# Editing a nanobody against a thioesterase domain-containing protein

The target is a thioesterase domain-containing protein: MKDFHFDAISAFENYEIEKMRDGHVVVTTKVVNSSLNYYGNAHGGYLFTLCDQISGLVVISLGLDGVTLQSSINYLKAGKLDDVLTIKGECVHQGRTTCVMDVDITNQEGRNVCKATFTMFVTGQRSEERRVRI

The starting nanobody, numbered sequentially along its chain: QLQLVESGGGLVQAGGSMRLSCAASGTVSAVSMGWHRQAPGKQRELVARISNTYIRYDDSVKGRFTISRDNTKNTVYLQMNSLKVEDTAVYYCAAKALVEVDGLVEVQEYWGQGTQVTVSS

The two are predicted to dock like this:
Amino acid sequence: MKDFHFDAISAFENYEIEKMRDGHVVVTTKVVNSSLNYYGNAHGGYLFTLCDQISGLVVISLGLDGVTLQSSINYLKAGKLDDVLTIKGECVHQGRTTCVMDVDITNQEGRNVCKATFTMFVTGQRSEERRVRI
Amino acid sequence: QLQLVESGGGLVQAGGSMRLSCAASGTVSAVSMGWHRQAPGKQRELVARISNTYIRYDDSVKGRFTISRDNTKNTVYLQMNSLKVEDTAVYYCAAKALVEVDGLVEVQEYWGQGTQVTVSS
Repeated sequence: MKDFHFDAISAFENYEIEKMRDGHVVVTTKVVNSSLNYYGNAHGGYLFTLCDQISGLVVISLGLDGVTLQSSINYLKAGKLDDVLTIKGECVHQGRTTCVMDVDITNQEGRNVCKATFTMFVTGQRSEERRVRI
Repeated sequence: QLQLVESGGGLVQAGGSMRLSCAASGTVSAVSMGWHRQAPGKQRELVARISNTYIRYDDSVKGRFTISRDNTKNTVYLQMNSLKVEDTAVYYCAAKALVEVDGLVEVQEYWGQGTQVTVSS
């Protein structure tokens, strides 16, 4: 493989927090070139990063700190350059040491781009210095 | 809490320009600020919004309006060029801030009183 390199993939170079309250988070972001894979679609790792970071904001909206313990994700539709993605995260179960989040991403037409479930391990009370995940 | 003070509205001829300003003050910092407008008989609609990482325009104003922010003054500006009669509306400054309510973090939205912009033909 001559001239091989991995793509440098980024996420959340732009965003707007539309809603954040009591275990519900909605964020919008526009897909840019640095978020695309080799085929010109939103990279699967980019979409996962959106979901993982939103899961972290859901934990914070509950007044907690936490880290990702486990997740699953289904990629349902390709994201394209200039798509406006809406990432919606919701805490659907809050136990003593774990929270379960549903996260979906829709595009500007309301179509599902991906759906994910995240299990978060609660590490304590919220600290702004410890918002960094993993 | 956050208070928003708008200035710069008024009457202008079609094809002209106008600049709106919105200064924010209070006990919290805005994470995003922007402008909405409401024409008579219509719903309030987004015009433009800006944050540290994001600028968004409604399609009807792209290329004619420019939003900018002076973080040292907590002030956002809307430069409106090539104004049309259809741009006539009350323009409202809006801001979002992260606030703590009963130990929980949430996003709250704050609004200014509005300033009239009238574009005459």

All structures and effects of edits described here are computed predictions, not measurements.

## Design 1

With tyrosines in place of Arg49 and Glu106, is the nanobody predicted to bind worse?

Result: Yes, worse. In the starting binder, Arg49 in CDR2 forms a salt bridge with target Glu16, and Glu106 in CDR3 forms one with target Arg21. Neutral tyrosines cannot preserve that charge pairing, a likely cost, though the variant has no reliable pose to inspect. The start remains the incumbent, the best design so far.

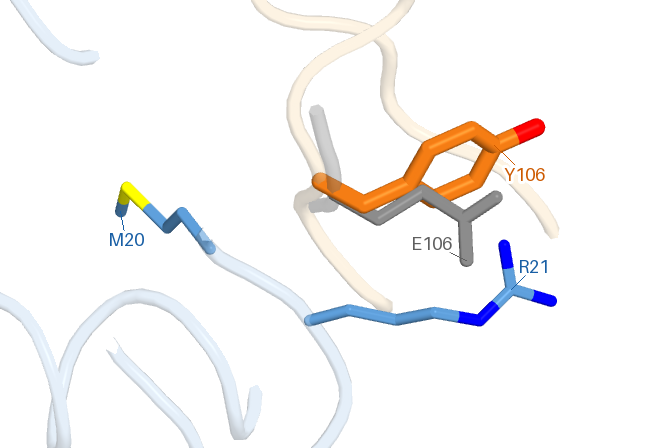
Tyrosine in place of Glu106 near target Met20 and Arg21, with the old side chain gray, the new one orange and the target blue. Throughout, dashed lines are the polar contacts of just the one model drawn; a bond that most other predictions lack is treated as absent in the text.

## Design 2

How do lysine in place of Arg56 and leucine in place of Val107 affect predicted affinity?

Result: It rises sharply. In CDR3, Leu107 keeps valine's contacts with target Ile17 and Met20 and also reaches Glu18 and Lys19, while binder Leu98 settles against target Met20 and Val132. In CDR2, Lys56 gives up arginine's bonds to target Glu18 and Thr28. Broader packing may explain the gain, but neither edit is tested alone. Both carry forward.

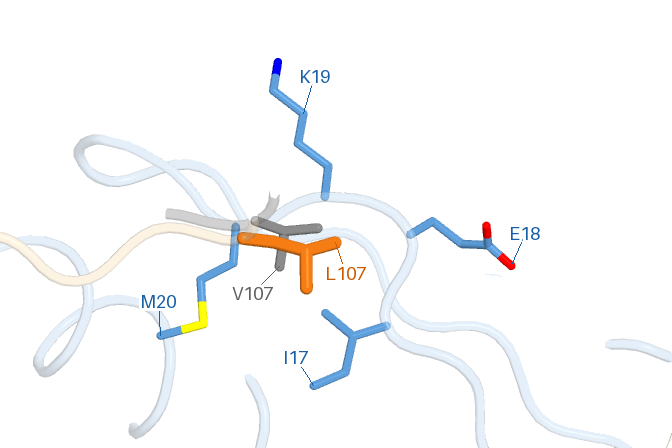
Leucine in place of Val107, beside target Ile17 through Met20.

## Design 3

Are serine in place of Thr53 and arginine in place of Tyr54 predicted to be beneficial, detrimental or neutral?

Result: Detrimental. Both CDR2 positions stop resting against target Tyr15, although Ser53 still bonds to its backbone. Arg54 gains a salt bridge to target Glu16, but binder Lys96 loses its own, along with a hydrogen bond to target Ile17. The new charge may merely displace an existing partner. The incumbent stays.

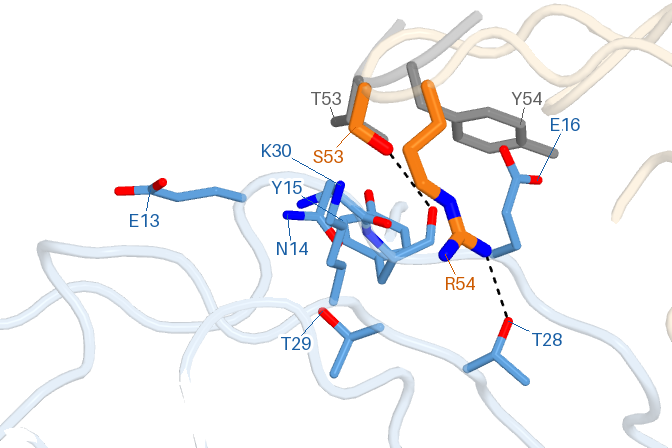
Serine in place of Thr53 and arginine in place of Tyr54, near target Asn14, Tyr15 and Glu16.

## Design 4

Should we expect weaker binding with arginine in place of Tyr54 and glycine in place of Leu104?

Result: No, about the same. Arg54 trades packing against target Tyr15 for hydrogen bonds to Asn14 and Thr28, and Gly104 in CDR3 only grazes leucine's partner, target Leu62. Binder Arg49 and Lys96 lose their salt bridges to target Glu16, while binder Ser51 and Val105 gain hydrogen bonds. These shifts may cancel out, and neither edit is kept.

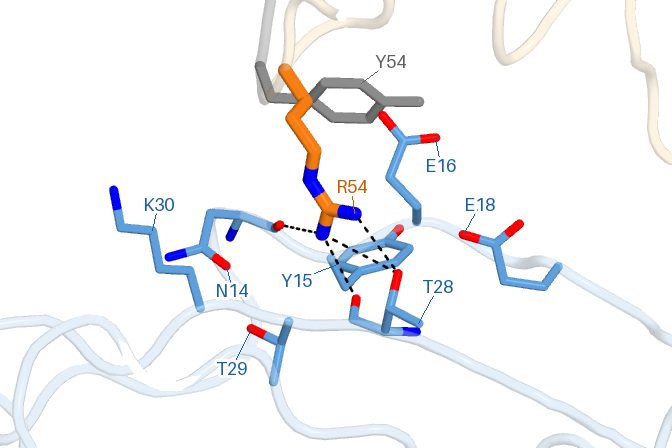
Arginine in place of Tyr54, near target Asn14, Glu16 and Thr28.

## Design 5

What happens to predicted affinity with valine in place of Ser32 and serine in place of Asn52?

Result: It falls steeply. In the incumbent, Ser32 in CDR1 only brushes target Glu16, and Asn52 in CDR2 has no consistent partner. Such sparse contacts do not explain the loss, and the variant cannot be placed with confidence. Both edits are dropped.

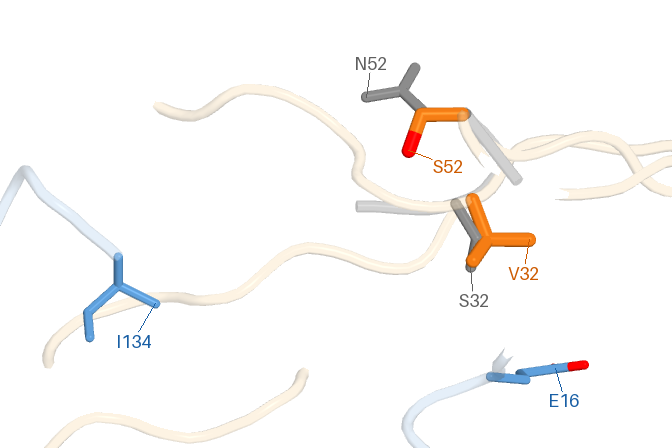
Valine in place of Ser32 and serine in place of Asn52, with target Glu16 and Ile134.

## Design 6

Which prediction fits glycines in place of Ser32 and Arg49: beneficial, detrimental or neutral?

Result: Detrimental. Arg49's salt bridge to target Glu16 disappears, and neither glycine keeps hold of the target. Binder Tyr54 also loses its hydrogen bond to that glutamate, and Leu98 leaves target Val132. Depriving the acidic group of partners plausibly hurts, as might glycine's flexibility. The incumbent holds.

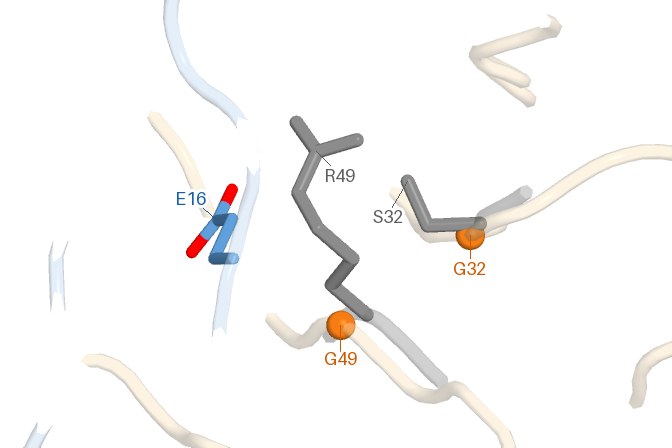
Glycines in place of Ser32 and Arg49, beside target Glu16.

## Design 7

Is a variant with tyrosine in place of Thr53 and glutamine in place of Val105 expected to bind worse?

Result: Yes, far worse. The incumbent's Thr53 lies against target Tyr15 and bonds to its backbone, while Val105 in CDR3 sits on target Met20 and Ile60. A bulky ring could crowd the first site, and a polar amide may suit the greasy second site poorly. No dependable pose emerges to tell these apart, and neither edit is kept.

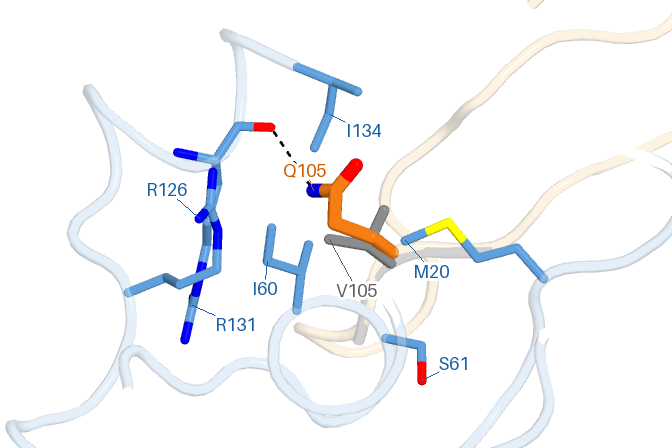
Glutamine in place of Val105, near target Met20, Ile60 and Ser61.

## Design 8

How does predicted affinity respond to tyrosine in place of Glu100?

Result: It goes up. The CDR3 glutamate hardly reaches target Arg126. Tyrosine lies along target Arg126, Ser127, Glu128 and Val132, hydrogen bonding to Arg126 and the Ser127 backbone. Nearby, the backbones of binder Gly103 and Val105 gain bonds to target Glu128 and Ser61, respectively. A broad, neutral ring with a polar tip seems well suited to this loop of mixed charges. Tyr100 joins the incumbent.

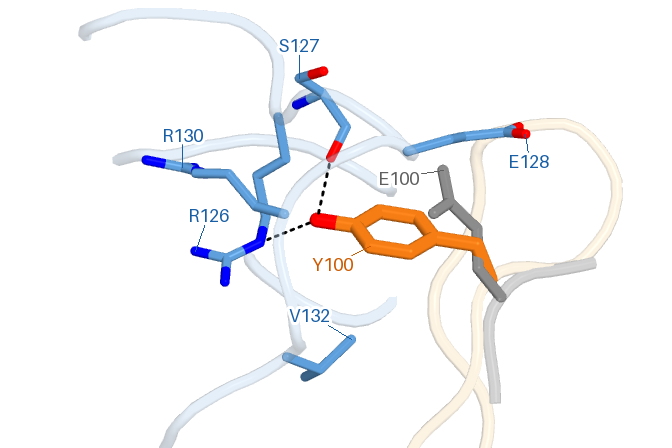
Tyrosine in place of Glu100, with target Arg126, Ser127, Glu128 and Val132.

## Design 9

Do threonine in place of Ser29 and proline in place of Ala30 compute as beneficial, detrimental or neutral?

Result: Beneficial. The local CDR1 contacts do not show why: Thr29 loses serine's hydrogen bond to target Arg131, and position 30 has no lasting contact before or after. Elsewhere, binder Ser32 and Ser51 gain hydrogen bonds to target Glu16 and Tyr15, respectively, while some other contacts lapse. Proline might stiffen the loop helpfully, but the gain belongs to the pair. Both carry forward.

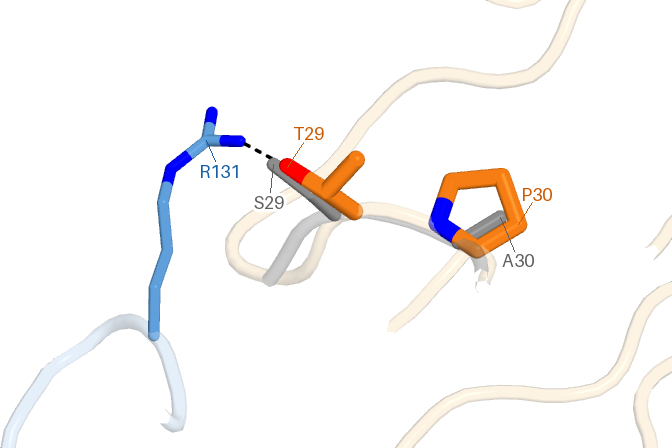
Threonine in place of Ser29 and proline in place of Ala30, near target Arg131.

## Design 10

Does modelled binding get worse with glycine in place of Leu104 and isoleucine in place of Val105?

Result: Yes, much worse. Gly104 only skims target Leu62, where leucine packed, while Ile105 retains valine's contacts. Binder Asn52 and Thr53 also lose bonds to the backbone of target Glu13. Since Gly104 is tolerated alongside Arg54 in design 4, the missing leucine is an incomplete explanation, and context probably matters. The incumbent stays.

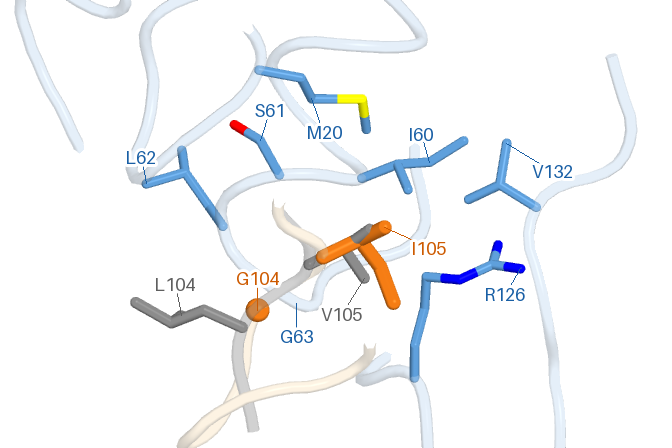
Glycine in place of Leu104 and isoleucine in place of Val105, near target Met20, Ile60 and Leu62.

## Design 11

What does aspartate in place of Leu98 do to predicted affinity?

Result: It drops sharply. Leu98 in CDR3 nestles against target Met20, Val132 and Ile134, a hydrophobic patch. The variant yields no trustworthy pose, but burying a charge among these side chains would probably be costly, as none can replace the water it sheds. Leucine is retained.

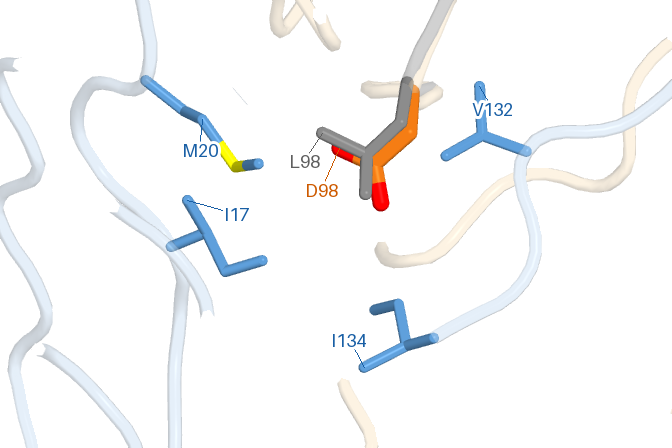
Aspartate in place of Leu98, overlaid on the incumbent's pose near target Met20, Val132 and Ile134.

## Design 12

Beneficial, detrimental or neutral: what is predicted for serine in place of Thr29 and asparagine in place of Tyr100?

Result: Strongly detrimental. Ser29 gives up only a faint touch on target Arg131. Asn100 still bonds to the target backbone but loses tyrosine's contacts with Arg126, Glu129 and Val132. The backbone bonds that binder Gly103 and Val105 gained in design 8 vanish too. That suggests the ring matters, although the edits are not separated. Neither is kept.

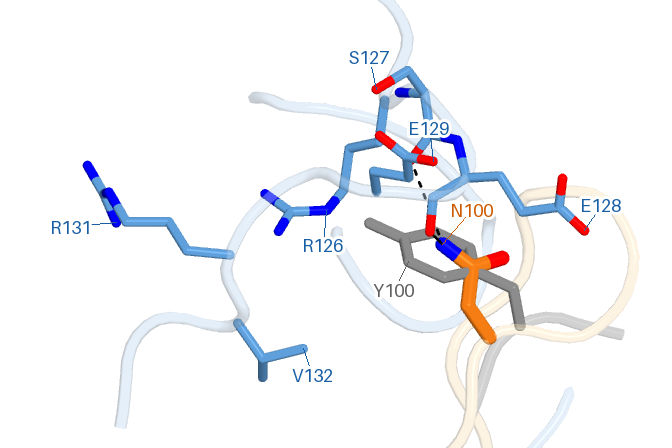
Asparagine in place of Tyr100, beside target Arg126 through Glu129 and Val132.

## Design 13

With arginine in place of Tyr54 and aspartate in place of Lys96, is binding predicted to weaken?

Result: Yes, greatly. The incumbent's Tyr54 spans target Asn14 through Glu16 and Thr28 through Lys30, while Lys96 in CDR3 forms salt bridges with target Glu16 and Glu18. The variant's pose is uncertain, but aspartate would presumably repel those glutamates. The milder outcomes with Arg54 in designs 3 and 4 cast suspicion on this charge reversal without isolating it. The incumbent holds.

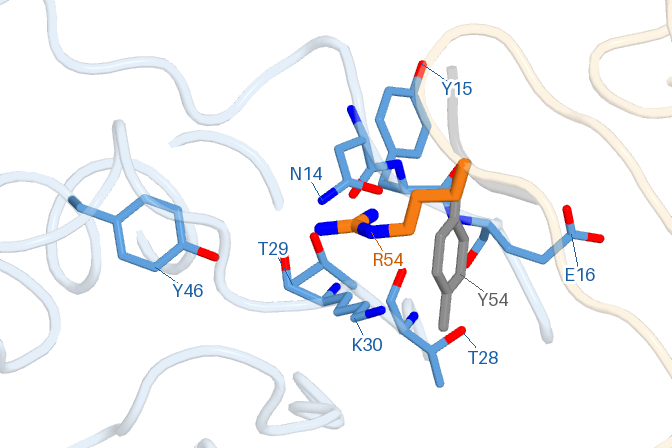
Arginine in place of Tyr54, overlaid on the incumbent's pose near target Tyr15, Glu16 and Thr28.

## Design 14

How is computed affinity affected by glycine in place of Asn52 and isoleucine in place of Val105?

Result: It goes down a long way. Gly52 loses asparagine's packing and hydrogen bond at target Glu13. Ile105 keeps target Ile60 but loses Met20, Ser61 and Val132, and binder Tyr100 partly disengages. Isoleucine may be awkwardly large here, although it preserves valine's contacts in design 10 and is never tested alone. Both edits are discarded.

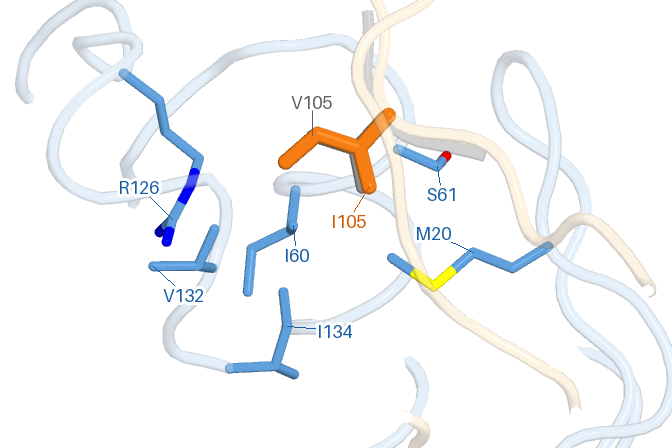
Isoleucine in place of Val105, with target Met20, Ile60, Ser61 and Val132.

## Design 15

Is the predicted effect of glycine in place of Asn52 and arginine in place of Tyr100 beneficial, detrimental or neutral?

Result: Detrimental. Gly52 again lets go of target Glu13. Arg100 keeps the bond to target Ser127, but loses packing against Glu129 and Val132 and brings a positive charge close to Arg126. Repulsion and lost contact could both contribute. The incumbent is unchanged.

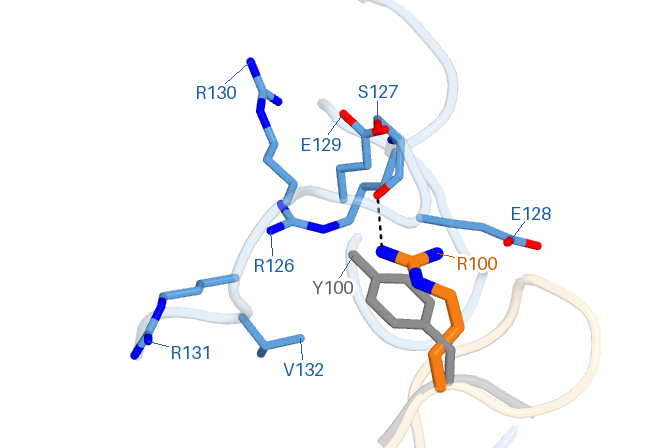
Arginine in place of Tyr100, alongside target Arg126 through Val132.

## Design 16

Is the nanobody expected to bind worse with alanine in place of Leu104?

Result: Yes, worse. Alanine still meets target Leu62, but distant contacts shift: binder Asn52 and Thr53 lose bonds to target Glu13, and Thr53 picks up target Asn14 and Tyr15. Leucine's larger surface may help seat this incumbent, though design 4 shows it is not always required. Leucine stays.

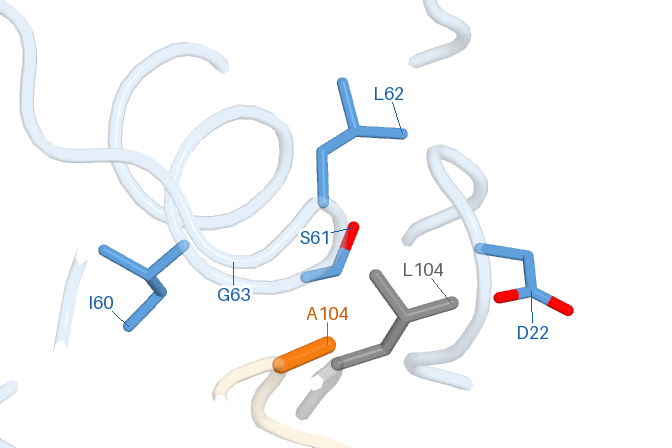
Alanine in place of Leu104, near target Asp22 and Ile60 through Gly63.

## What the predictions favor

The best overall is design 9, predicted to bind far better than the start. It carries Thr29, Pro30, Lys56, Tyr100 and Leu107.

Its sequence: QLQLVESGGGLVQAGGSMRLSCAASGTVTPVSMGWHRQAPGKQRELVARISNTYIKYDDSVKGRFTISRDNTKNTVYLQMNSLKVEDTAVYYCAAKALVYVDGLVELQEYWGQGTQVTVSS

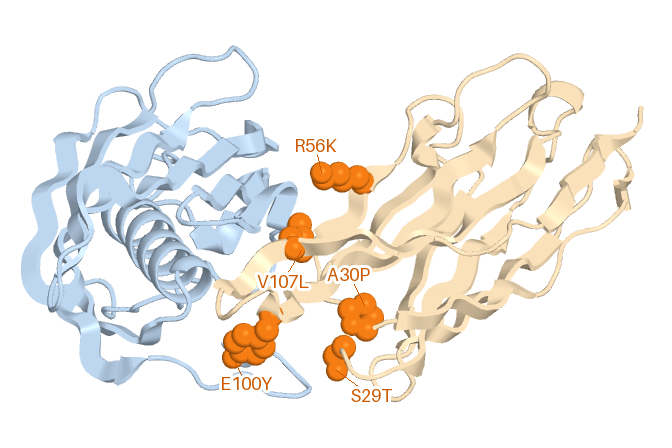
The final complex, with the target pale blue, the binder pale orange and side chains that differ from the start as orange spheres.

Along the target's strand from Glu16 to Arg21, the predictions favor complementary charges. Binder Arg49 and Lys96 pair with target Glu16, Lys96 and Lys56 with target Glu18 in the final model, and Glu106 with target Arg21. Next door, the binder's small polar Ser32, Ser51, Asn52 and Thr53 supply hydrogen bonds, while Tyr54 provides a broad packing surface.

Around target Met20, they favor aliphatic side chains: binder Leu98, Val105 and Leu107, with Leu104 covering target Leu62. Against the target loop from Arg126 to Val132, tyrosine at binder position 100 fares best of the residues tried, and it is the only improvement traced to a single edit.

The predictions argue most directly against an acid at binder position 98 and against trimming Leu104 to alanine. Paired edits also caution against removing or reversing the salt-bridging charges, replacing Asn52, and making Val105 larger or more polar.